A leucine flanked by acidic residues on a helix marks this site on the target, a STAS/SEC14 domain-containing protein from Pseudodesulfovibrio. The binder is an antibody Fv. Every structure and binding outcome here comes from computation, with nothing measured.

Target sequence: MPIRYHSEVEGDHLHVVIAGSLCSVEEMICYIDRIHDDLVLAGLCRVLADETNCHVHMNFDALKHALDQIHEPEELLVAGRKSAVVSSGINHVLSRHMLDPIGPIKVFTDEEAARRWLAEV

Starting Fv: VH: EVQLQQSGPELVKPGASVKVSCKASGYTFTDYYIYWVKQNHGESLEWIAYIFTGDENIFYNQKFQGKATVTLDKSSSTAFMHLNSLTSEDSAVYYCARVKRGDYFWGQGTLVTVSA VL: QAVVTQESALTTSPGETVTLTCRSSTGAVKESHGANWVQEKPDHLFSGLIGVTSKRFPGVPARFSGSLTGDKAVLTITGAQTEDEAIYFCALGFNGNTVFGGGTKLTVL

Computed backbone of the complex, before any changes:
Amino acid sequence: MPIRYHSEVEGDHLHVVIAGSLCSVEEMICYIDRIHDDLVLAGLCRVLADETNCHVHMNFDALKHALDQIHEPEELLVAGRKSAVVSSGINHVLSRHMLDPIGPIKVFTDEEAARRWLAEV
Amino acid sequence: EVQLQQSGPELVKPGASVKVSCKASGYTFTDYYIYWVKQNHGESLEWIAYIFTGDENIFYNQKFQGKATVTLDKSSSTAFMHLNSLTSEDSAVYYCARVKRGDYFWGQGTLVTVSA
Amino acid sequence: QAVVTQESALTTSPGETVTLTCRSSTGAVKESHGANWVQEKPDHLFSGLIGVTSKRFPGVPARFSGSLTGDKAVLTITGAQTEDEAIYFCALGFNGNTVFGGGTKLTVL
């Protein structure tokens, strides 16, 4: 089951919904590159990524190596850059552990909390 | 060689609909966005919509929601834009462009003229 | 709604440096606006030049450069050539809405 990606502009942020099974480093890199392209094309620097229906089928070491290969475009290294990730269950624990050392990213289990944080200056 | 070949000019009456086509060749169609732009007679440009052709995720300019509909035929590497309920304000040249990371390649344009 | 403003026309000579500007009605142009520069030559021949403020697209001559200066996005042509005579559009992104300027007609005499 390949992952399915949908995004739309909601005010001053990109709203992304990811669903399905994330089984490879290549898929993860493609999905994150896709978010970056959409942000640049839309002229946005904030994203709300809903991963609550996404299953991660990779071990922690593979995930960490994938994230180490991901590079923020220079276009997105600006004040106000934020990524709020909404996840659930075991995926939430893994996402928080992996994303904690990455820049302006924060992981939530509650979409409303994520939206409040994303709106802060 | 990259090409975007658009359908020919359209002369139509108010209230009609048109379908503009944009056939891509020379590259992997599903790897790029297709962007639709309107050029008004005053040479101003106005974006209509863009779509990532791989998964068909579409973004519309709110001004064109209900007016324009973008579709794809992946098997023929062709994008389409439908304009409905045409008025004289819709008379313009319409362009498609292939886009990735702000790298644009433009079609030749399609003139749409709405005249009573 | 945001308005993007460019000079309507500029004249330069071969070999001269010319600067085209792009202003926003909402205030200073910033990196987050993702300024794009597009060249239109006769018969609606559009070519992308610069994306995301300063990134030259593949095949674009080195004489074209983009930057932010003061409150505006700027396209600089260093050593203008006669084939650079064209209309130049800038585009800025505002919360997912791309707004084009009216275009600058550059004449090279």

The prefixes H: and L: mark the binder's heavy and light chains, each numbered sequentially; unprefixed residues belong to the target. Initially, H:Tyr33 and H:Tyr50 rest against that leucine, Leu41, while CDR-H2 reaches Arg34 and the strand around Ser7. Each design is compared with the parent sequence, meaning the best so far.

What does L:p.Gly93Asp do in CDR-L3?

Prediction: It is expected to hurt greatly. L:Gly93 only grazes Gly43, and with aspartate the complex cannot be modelled reliably. A carboxylate may be poorly solvated so near the target's backbone. The glycine stays.

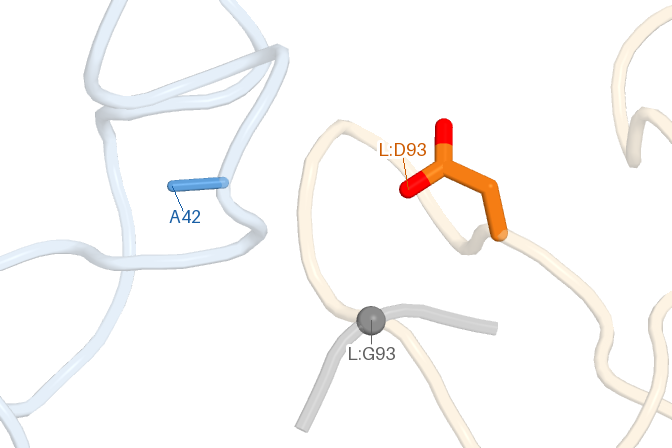
L:p.Gly93Asp is overlaid on the parent pose near Ala42, with the old side chain gray, the new one orange and target residues blue. Each close-up shows one of several predicted models, with close polar atoms joined by dashes; only those that persist from model to model count as bonds in the text.

How does H:p.Tyr33Phe/H:p.Tyr50Trp compare with the parent sequence?

Prediction: This design is expected to be a much weaker binder and is discarded. In CDR-H1, H:Tyr33 hydrogen-bonds to Arg34 and Asp38 and lies against Asp37 and Leu41. Phenylalanine lacks its hydroxyl, while tryptophan adds bulk where H:Tyr50 meets Leu41. No dependable pose emerges, and either change could be responsible.

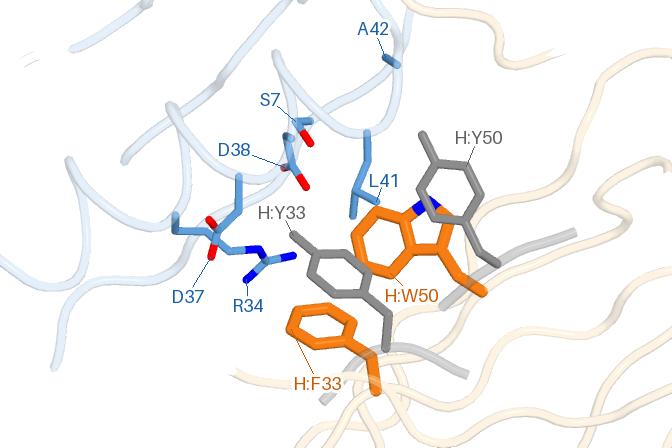
H:p.Tyr33Phe/H:p.Tyr50Trp is superimposed on the parent pose beside Arg34, Asp38 and Leu41.

What follows from H:p.Phe52Trp/H:p.Asp55Asn/H:p.Phe59Trp in CDR-H2?

Prediction: The modelled interaction gets far weaker, so the parent sequence stands. H:Phe52 leans on Arg34, H:Asp55 forms a salt bridge with it, and H:Phe59 covers Ser7, Glu8, Val9, Leu14 and Asp38. The new placement is uncertain; removing the charge and enlarging the rings could each be costly.

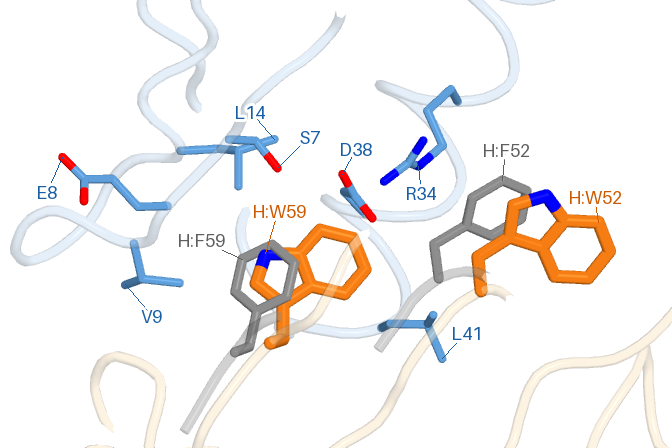
H:p.Phe52Trp and H:p.Phe59Trp appear on the parent pose with Ser7, Val9, Arg34 and Asp38.

What is the effect of H:p.Phe52Leu/H:p.Phe59Tyr/L:p.Gly93Phe?

Prediction: The set is predicted to be strongly deleterious and is dropped. It removes the flat ring against Arg34, adds a hydroxyl near Val9 and Leu14, and introduces bulk beside Gly43. Without a trustworthy pose, these effects cannot be separated.

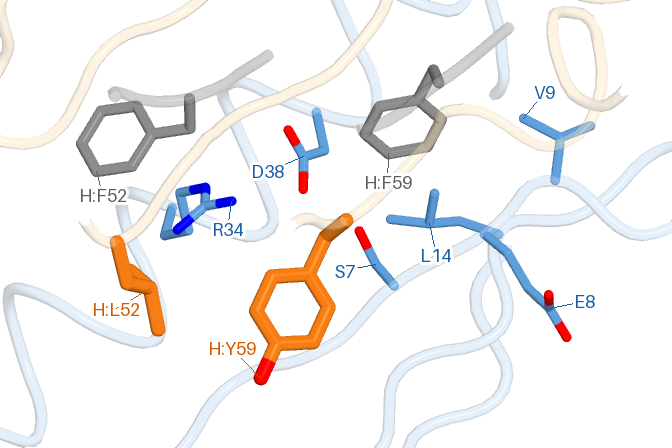
H:p.Phe52Leu and H:p.Phe59Tyr are laid onto the parent pose near Val9, Leu14 and Arg34.

How does CDR-H3 respond to H:p.Val99Ile?

Prediction: Modelled binding weakens sharply. H:Val99 just reaches Leu41, and isoleucine adds only one carbon, yet no convincing complex results. The space may be tight, although so light a contact hardly explains the loss. Valine is retained.

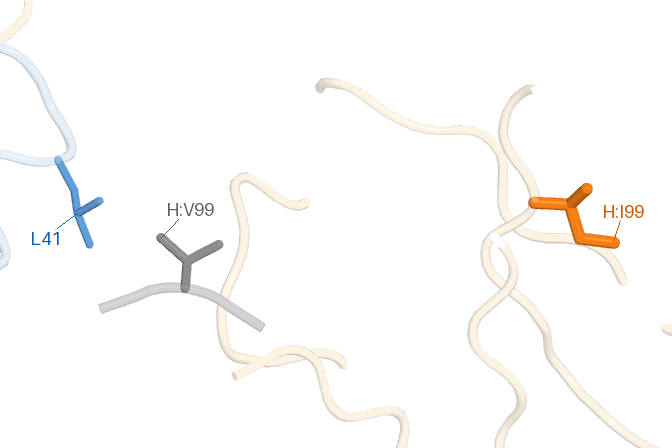
H:p.Val99Ile is shown on the parent pose next to Leu41.

What happens with H:p.Arg101Tyr/L:p.Gly96Lys?

Prediction: Together they are expected to hurt badly, and the pair is set aside. H:Arg101 skims Asp33 and Asp37, while L:Gly96 makes a backbone-to-backbone hydrogen bond with Ala42. The design has no reliable pose. Lysine might disturb a loop shape that glycine permits, but this pair cannot assign blame.

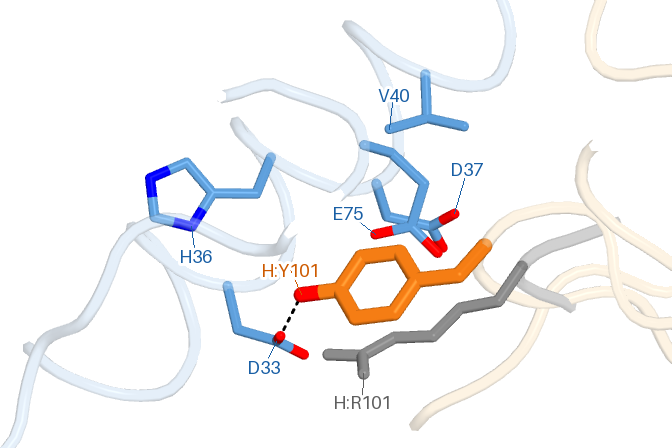
H:p.Arg101Tyr is drawn with Asp33, His36, Asp37, Val40 and Glu75.

What about H:p.Tyr50Leu alone?

Prediction: A weaker binder is expected, so tyrosine remains. H:Tyr50 presses against Leu41, whereas the leucine design's placement is unresolved. Since tryptophan also appeared in a disfavored design, the fit may depend on tyrosine's particular shape as well as hydrophobicity.

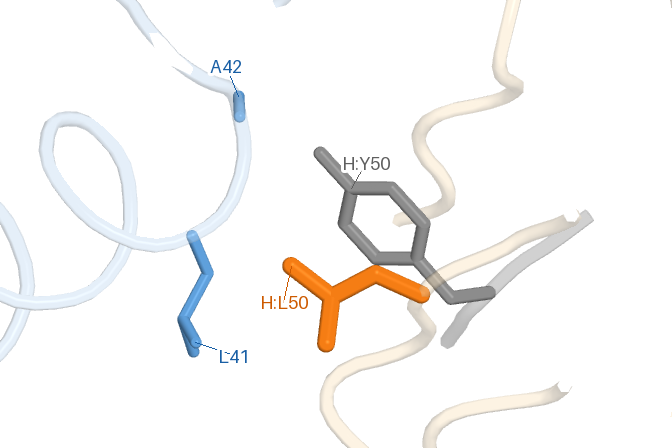
H:p.Tyr50Leu is seen beside Leu41 and Ala42.

Where does L:p.Gly93Pro lead?

Prediction: It is predicted to be strongly beneficial and gives the new parent sequence. Where glycine grazed Gly43, proline nestles against Ala42 and Gly43. H:Tyr33 gains a hydrogen bond to the Asp38 backbone, although H:Phe59 loses Val9, Leu14 and Asp38. Compact and uncharged, unlike aspartate, proline probably fills a small gap and may stiffen CDR-L3.

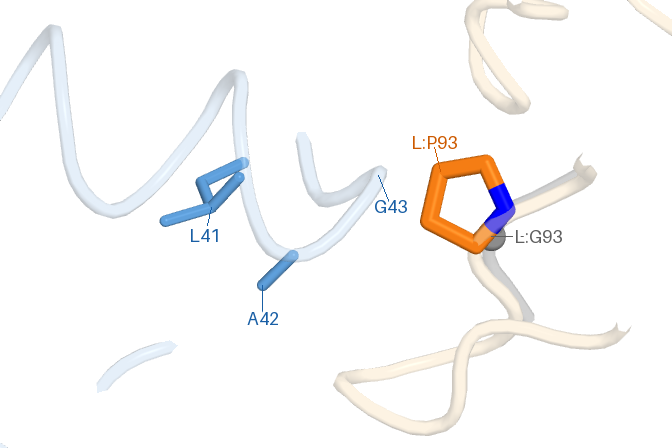
L:p.Gly93Pro is pictured with Leu41, Ala42 and Gly43.

How does H:p.Arg101Tyr/L:p.Ser32Glu fare?

Prediction: The modelled interaction gets stronger, and both substitutions are carried forward. In the current parent sequence, H:Arg101 forms salt bridges with Asp33 and Asp37 and contacts Pro73. Tyrosine instead hydrogen-bonds to Asp33, uses its backbone to bond to Asp37, and spreads across His36, Val40 and Pro73, a surface that plausibly suits a ring. Neighboring H:Lys100 takes up a salt bridge with Asp33.

In CDR-L1, L:Ser32 brushed Gly43, Leu44 and Val78; glutamate settles against Cys45, and L:Glu31 now meets Val78. Neither substitution earns sole credit, but the result casts suspicion on L:Lys96 in the earlier pairing with H:Tyr101.

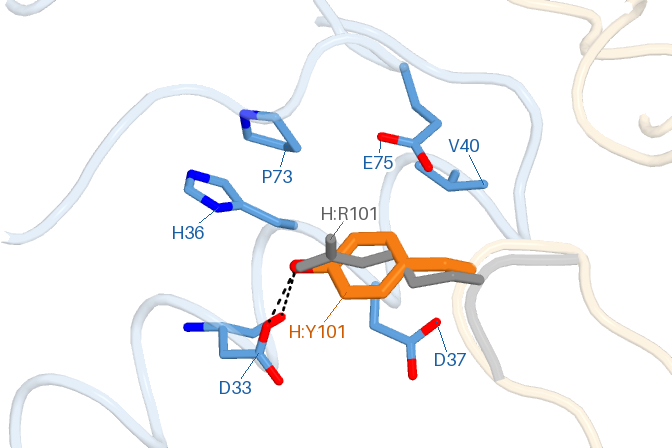
H:p.Arg101Tyr is displayed among Asp33, His36, Asp37, Val40 and Pro73.

What comes of L:p.Val52Arg/L:p.Gly96Tyr?

Prediction: A much weaker binder is expected, and the parent sequence is unchanged. In CDR-L2, arginine contacts Glu75 as valine did, without forming a salt bridge, though L:Lys55 gains one with Glu74. L:Tyr96 reaches Val9, Leu14, Leu41 and Ala42 but gives up glycine's backbone bond to Ala42. H:Tyr33 also loses its bond to Arg34, and H:Asn57 and H:Phe59 lose contacts with Ser7. The added bulk may displace the heavy chain.

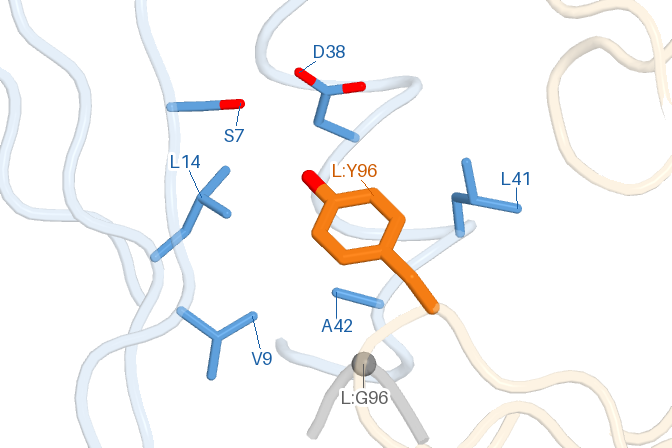
L:p.Gly96Tyr is shown with Val9, Leu14, Leu41 and Ala42.

How does H:p.Phe52Tyr/H:p.Asn57Ile/L:p.Asn95Pro affect the complex?

Prediction: The combination is predicted to be highly deleterious and is not kept. H:Tyr52 preserves the contact with Arg34, but H:Ile57 cannot reproduce asparagine's hydrogen bonds to Ser7 and finds no stable partner. L:Asn95 bonded to the backbones of Gly11 and Ala42 and touched Leu44; proline, which has no backbone NH, contacts only Val9. The bonds from L:Gly96 to Ala42 and H:Tyr33 to Arg34 also disappear, suggesting a broadly disrupted polar network.

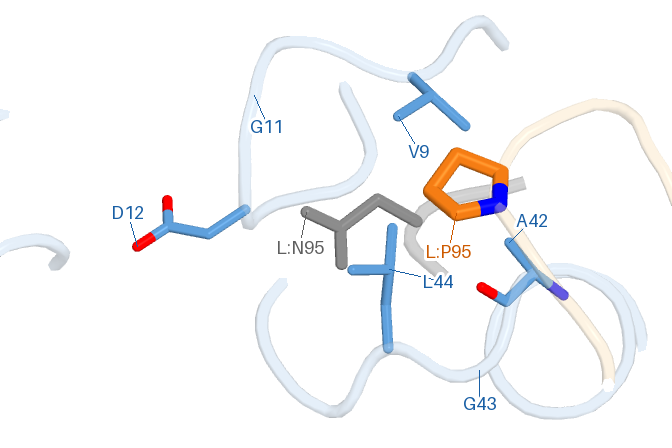
L:p.Asn95Pro is drawn near Val9, Gly11, Ala42 and Leu44.

What does H:p.Asp55Lys/H:p.Phe59Met/L:p.Gly96Lys bring?

Prediction: It is expected to hurt severely and is left behind. H:Lys55 puts a positive charge where aspartate paired with Arg34, methionine replaces the ring against Ser7 and Glu8, and L:Lys96 again replaces the glycine bonded to Ala42. Charge repulsion is plausible, but the pose is too uncertain to single out a cause.

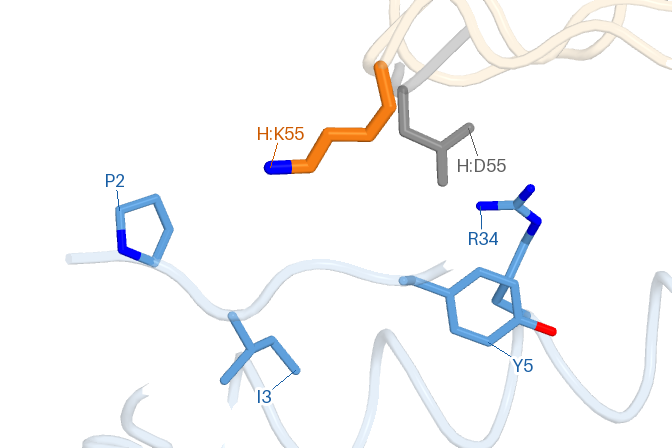
H:p.Asp55Lys is overlaid on the parent pose near Tyr5 and Arg34.

What results from L:p.Ala35Pro/L:p.Phe57Asn/L:p.Phe94Tyr?

Prediction: This design is expected to be a stronger binder and becomes the parent sequence. Neither L:35 nor L:57 holds a steady target contact, before or after. L:Phe94 brushed Ala42, and tyrosine also brushes Gly43. Elsewhere, H:Tyr101 gains a hydrogen bond to Glu75 and H:Phe59 recovers Val9, while H:Lys100 and H:Tyr101 lose interactions with Asp33. These exchanges do not clearly explain the gain, which may be indirect.

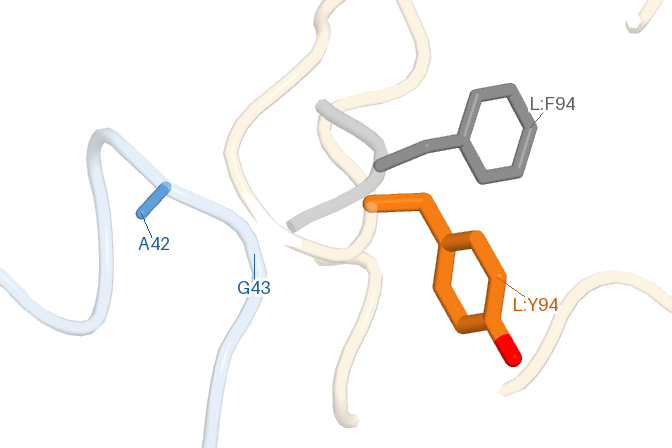
L:p.Phe94Tyr appears alongside Ala42 and Gly43.

What is the outcome of H:p.Tyr33His/L:p.Pro93Met?

Prediction: The modelled interaction gets much weaker, so both parent residues stay. Histidine is shorter than tyrosine and may miss Arg34 and Asp38. Methionine replaces the constrained proline, which lightly contacts Val40 through Gly43, with a long, flexible chain. No credible pose is available to test either explanation.

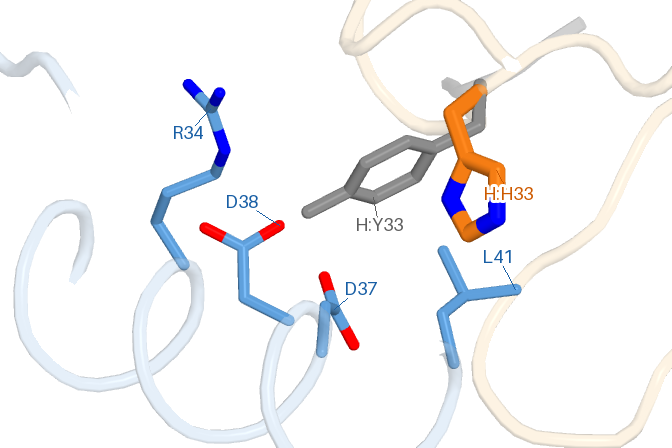
H:p.Tyr33His is superimposed on the parent pose with Arg34, Asp37, Asp38 and Leu41.

How does H:p.Tyr33Phe/H:p.Tyr101Phe/L:p.Gly96Arg perform?

Prediction: It is predicted to be markedly deleterious and is not adopted. The phenylalanines lack the hydroxyls available for H:Tyr33 to bond with Arg34 and Asp38, and for H:Tyr101 to bond with Glu75. Arginine adds bulk and charge at the backbone contact with Ala42. The binding mode is undetermined, leaving each contribution unknown.

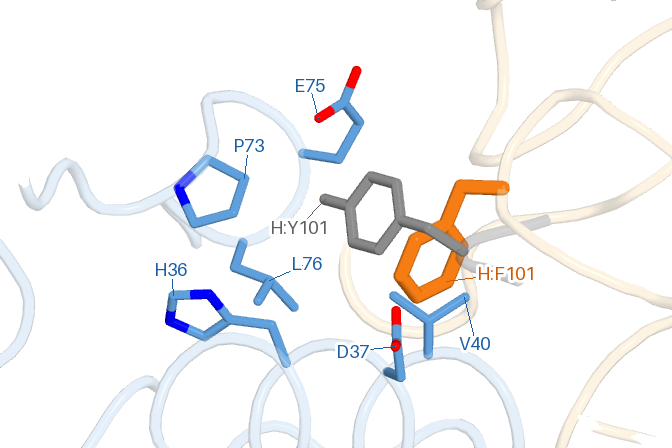
H:p.Tyr101Phe is laid onto the parent pose beside His36, Val40, Pro73 and Glu75.

The best design overall carries H:p.Arg101Tyr/L:p.Ser32Glu/L:p.Ala35Pro/L:p.Phe57Asn/L:p.Gly93Pro/L:p.Phe94Tyr. It is expected to be a far stronger binder than the starting Fv, and its interface is modelled with confidence.

Final Fv: VH: EVQLQQSGPELVKPGASVKVSCKASGYTFTDYYIYWVKQNHGESLEWIAYIFTGDENIFYNQKFQGKATVTLDKSSSTAFMHLNSLTSEDSAVYYCARVKYGDYFWGQGTLVTVSA VL: QAVVTQESALTTSPGETVTLTCRSSTGAVKEEHGPNWVQEKPDHLFSGLIGVTSKRNPGVPARFSGSLTGDKAVLTITGAQTEDEAIYFCALPYNGNTVFGGGTKLTVL

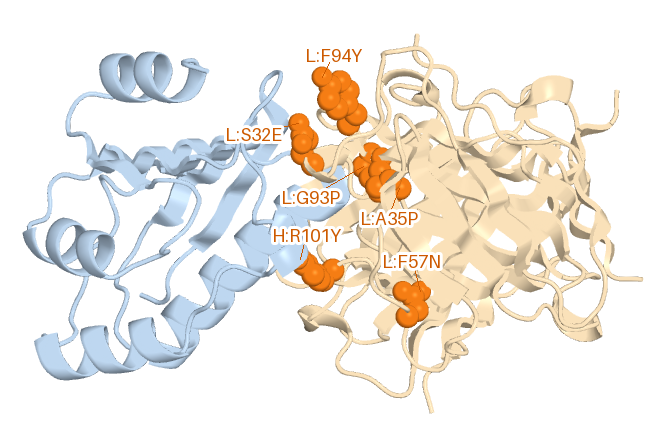
The final complex shows the target in pale blue, the binder in pale orange and side chains that differ from the start as orange spheres.

The predictions favor a close fit around Leu41, supplied by H:Tyr33, H:Tyr35, H:Tyr50 and H:Val99. Along that helix, they favor rings paired with polar groups: H:Tyr33 bonds to Arg34 and Asp38, H:Phe52 and H:Asp55 offer Arg34 a flat face and a negative charge, and H:Lys100 pairs with Asp37. H:Tyr101 covers His36, Val40 and Pro73 and bonds to Glu75. At the strand, the preferred design keeps H:Asn57 bonded to Ser7 and H:Phe59 against Ser7 through Val9.

Around Ala42 and Gly43, the predictions favor compact proline at L:93, the clearest isolated gain, and backbone hydrogen bonds from L:Asn95 and L:Gly96. They disfavor aspartate at L:93, isoleucine at H:99 and leucine at H:50. Replacing H:Tyr33, H:Asp55 or L:Gly96, or putting a large side chain at L:93, also looks best avoided, though that evidence comes only from combined substitutions.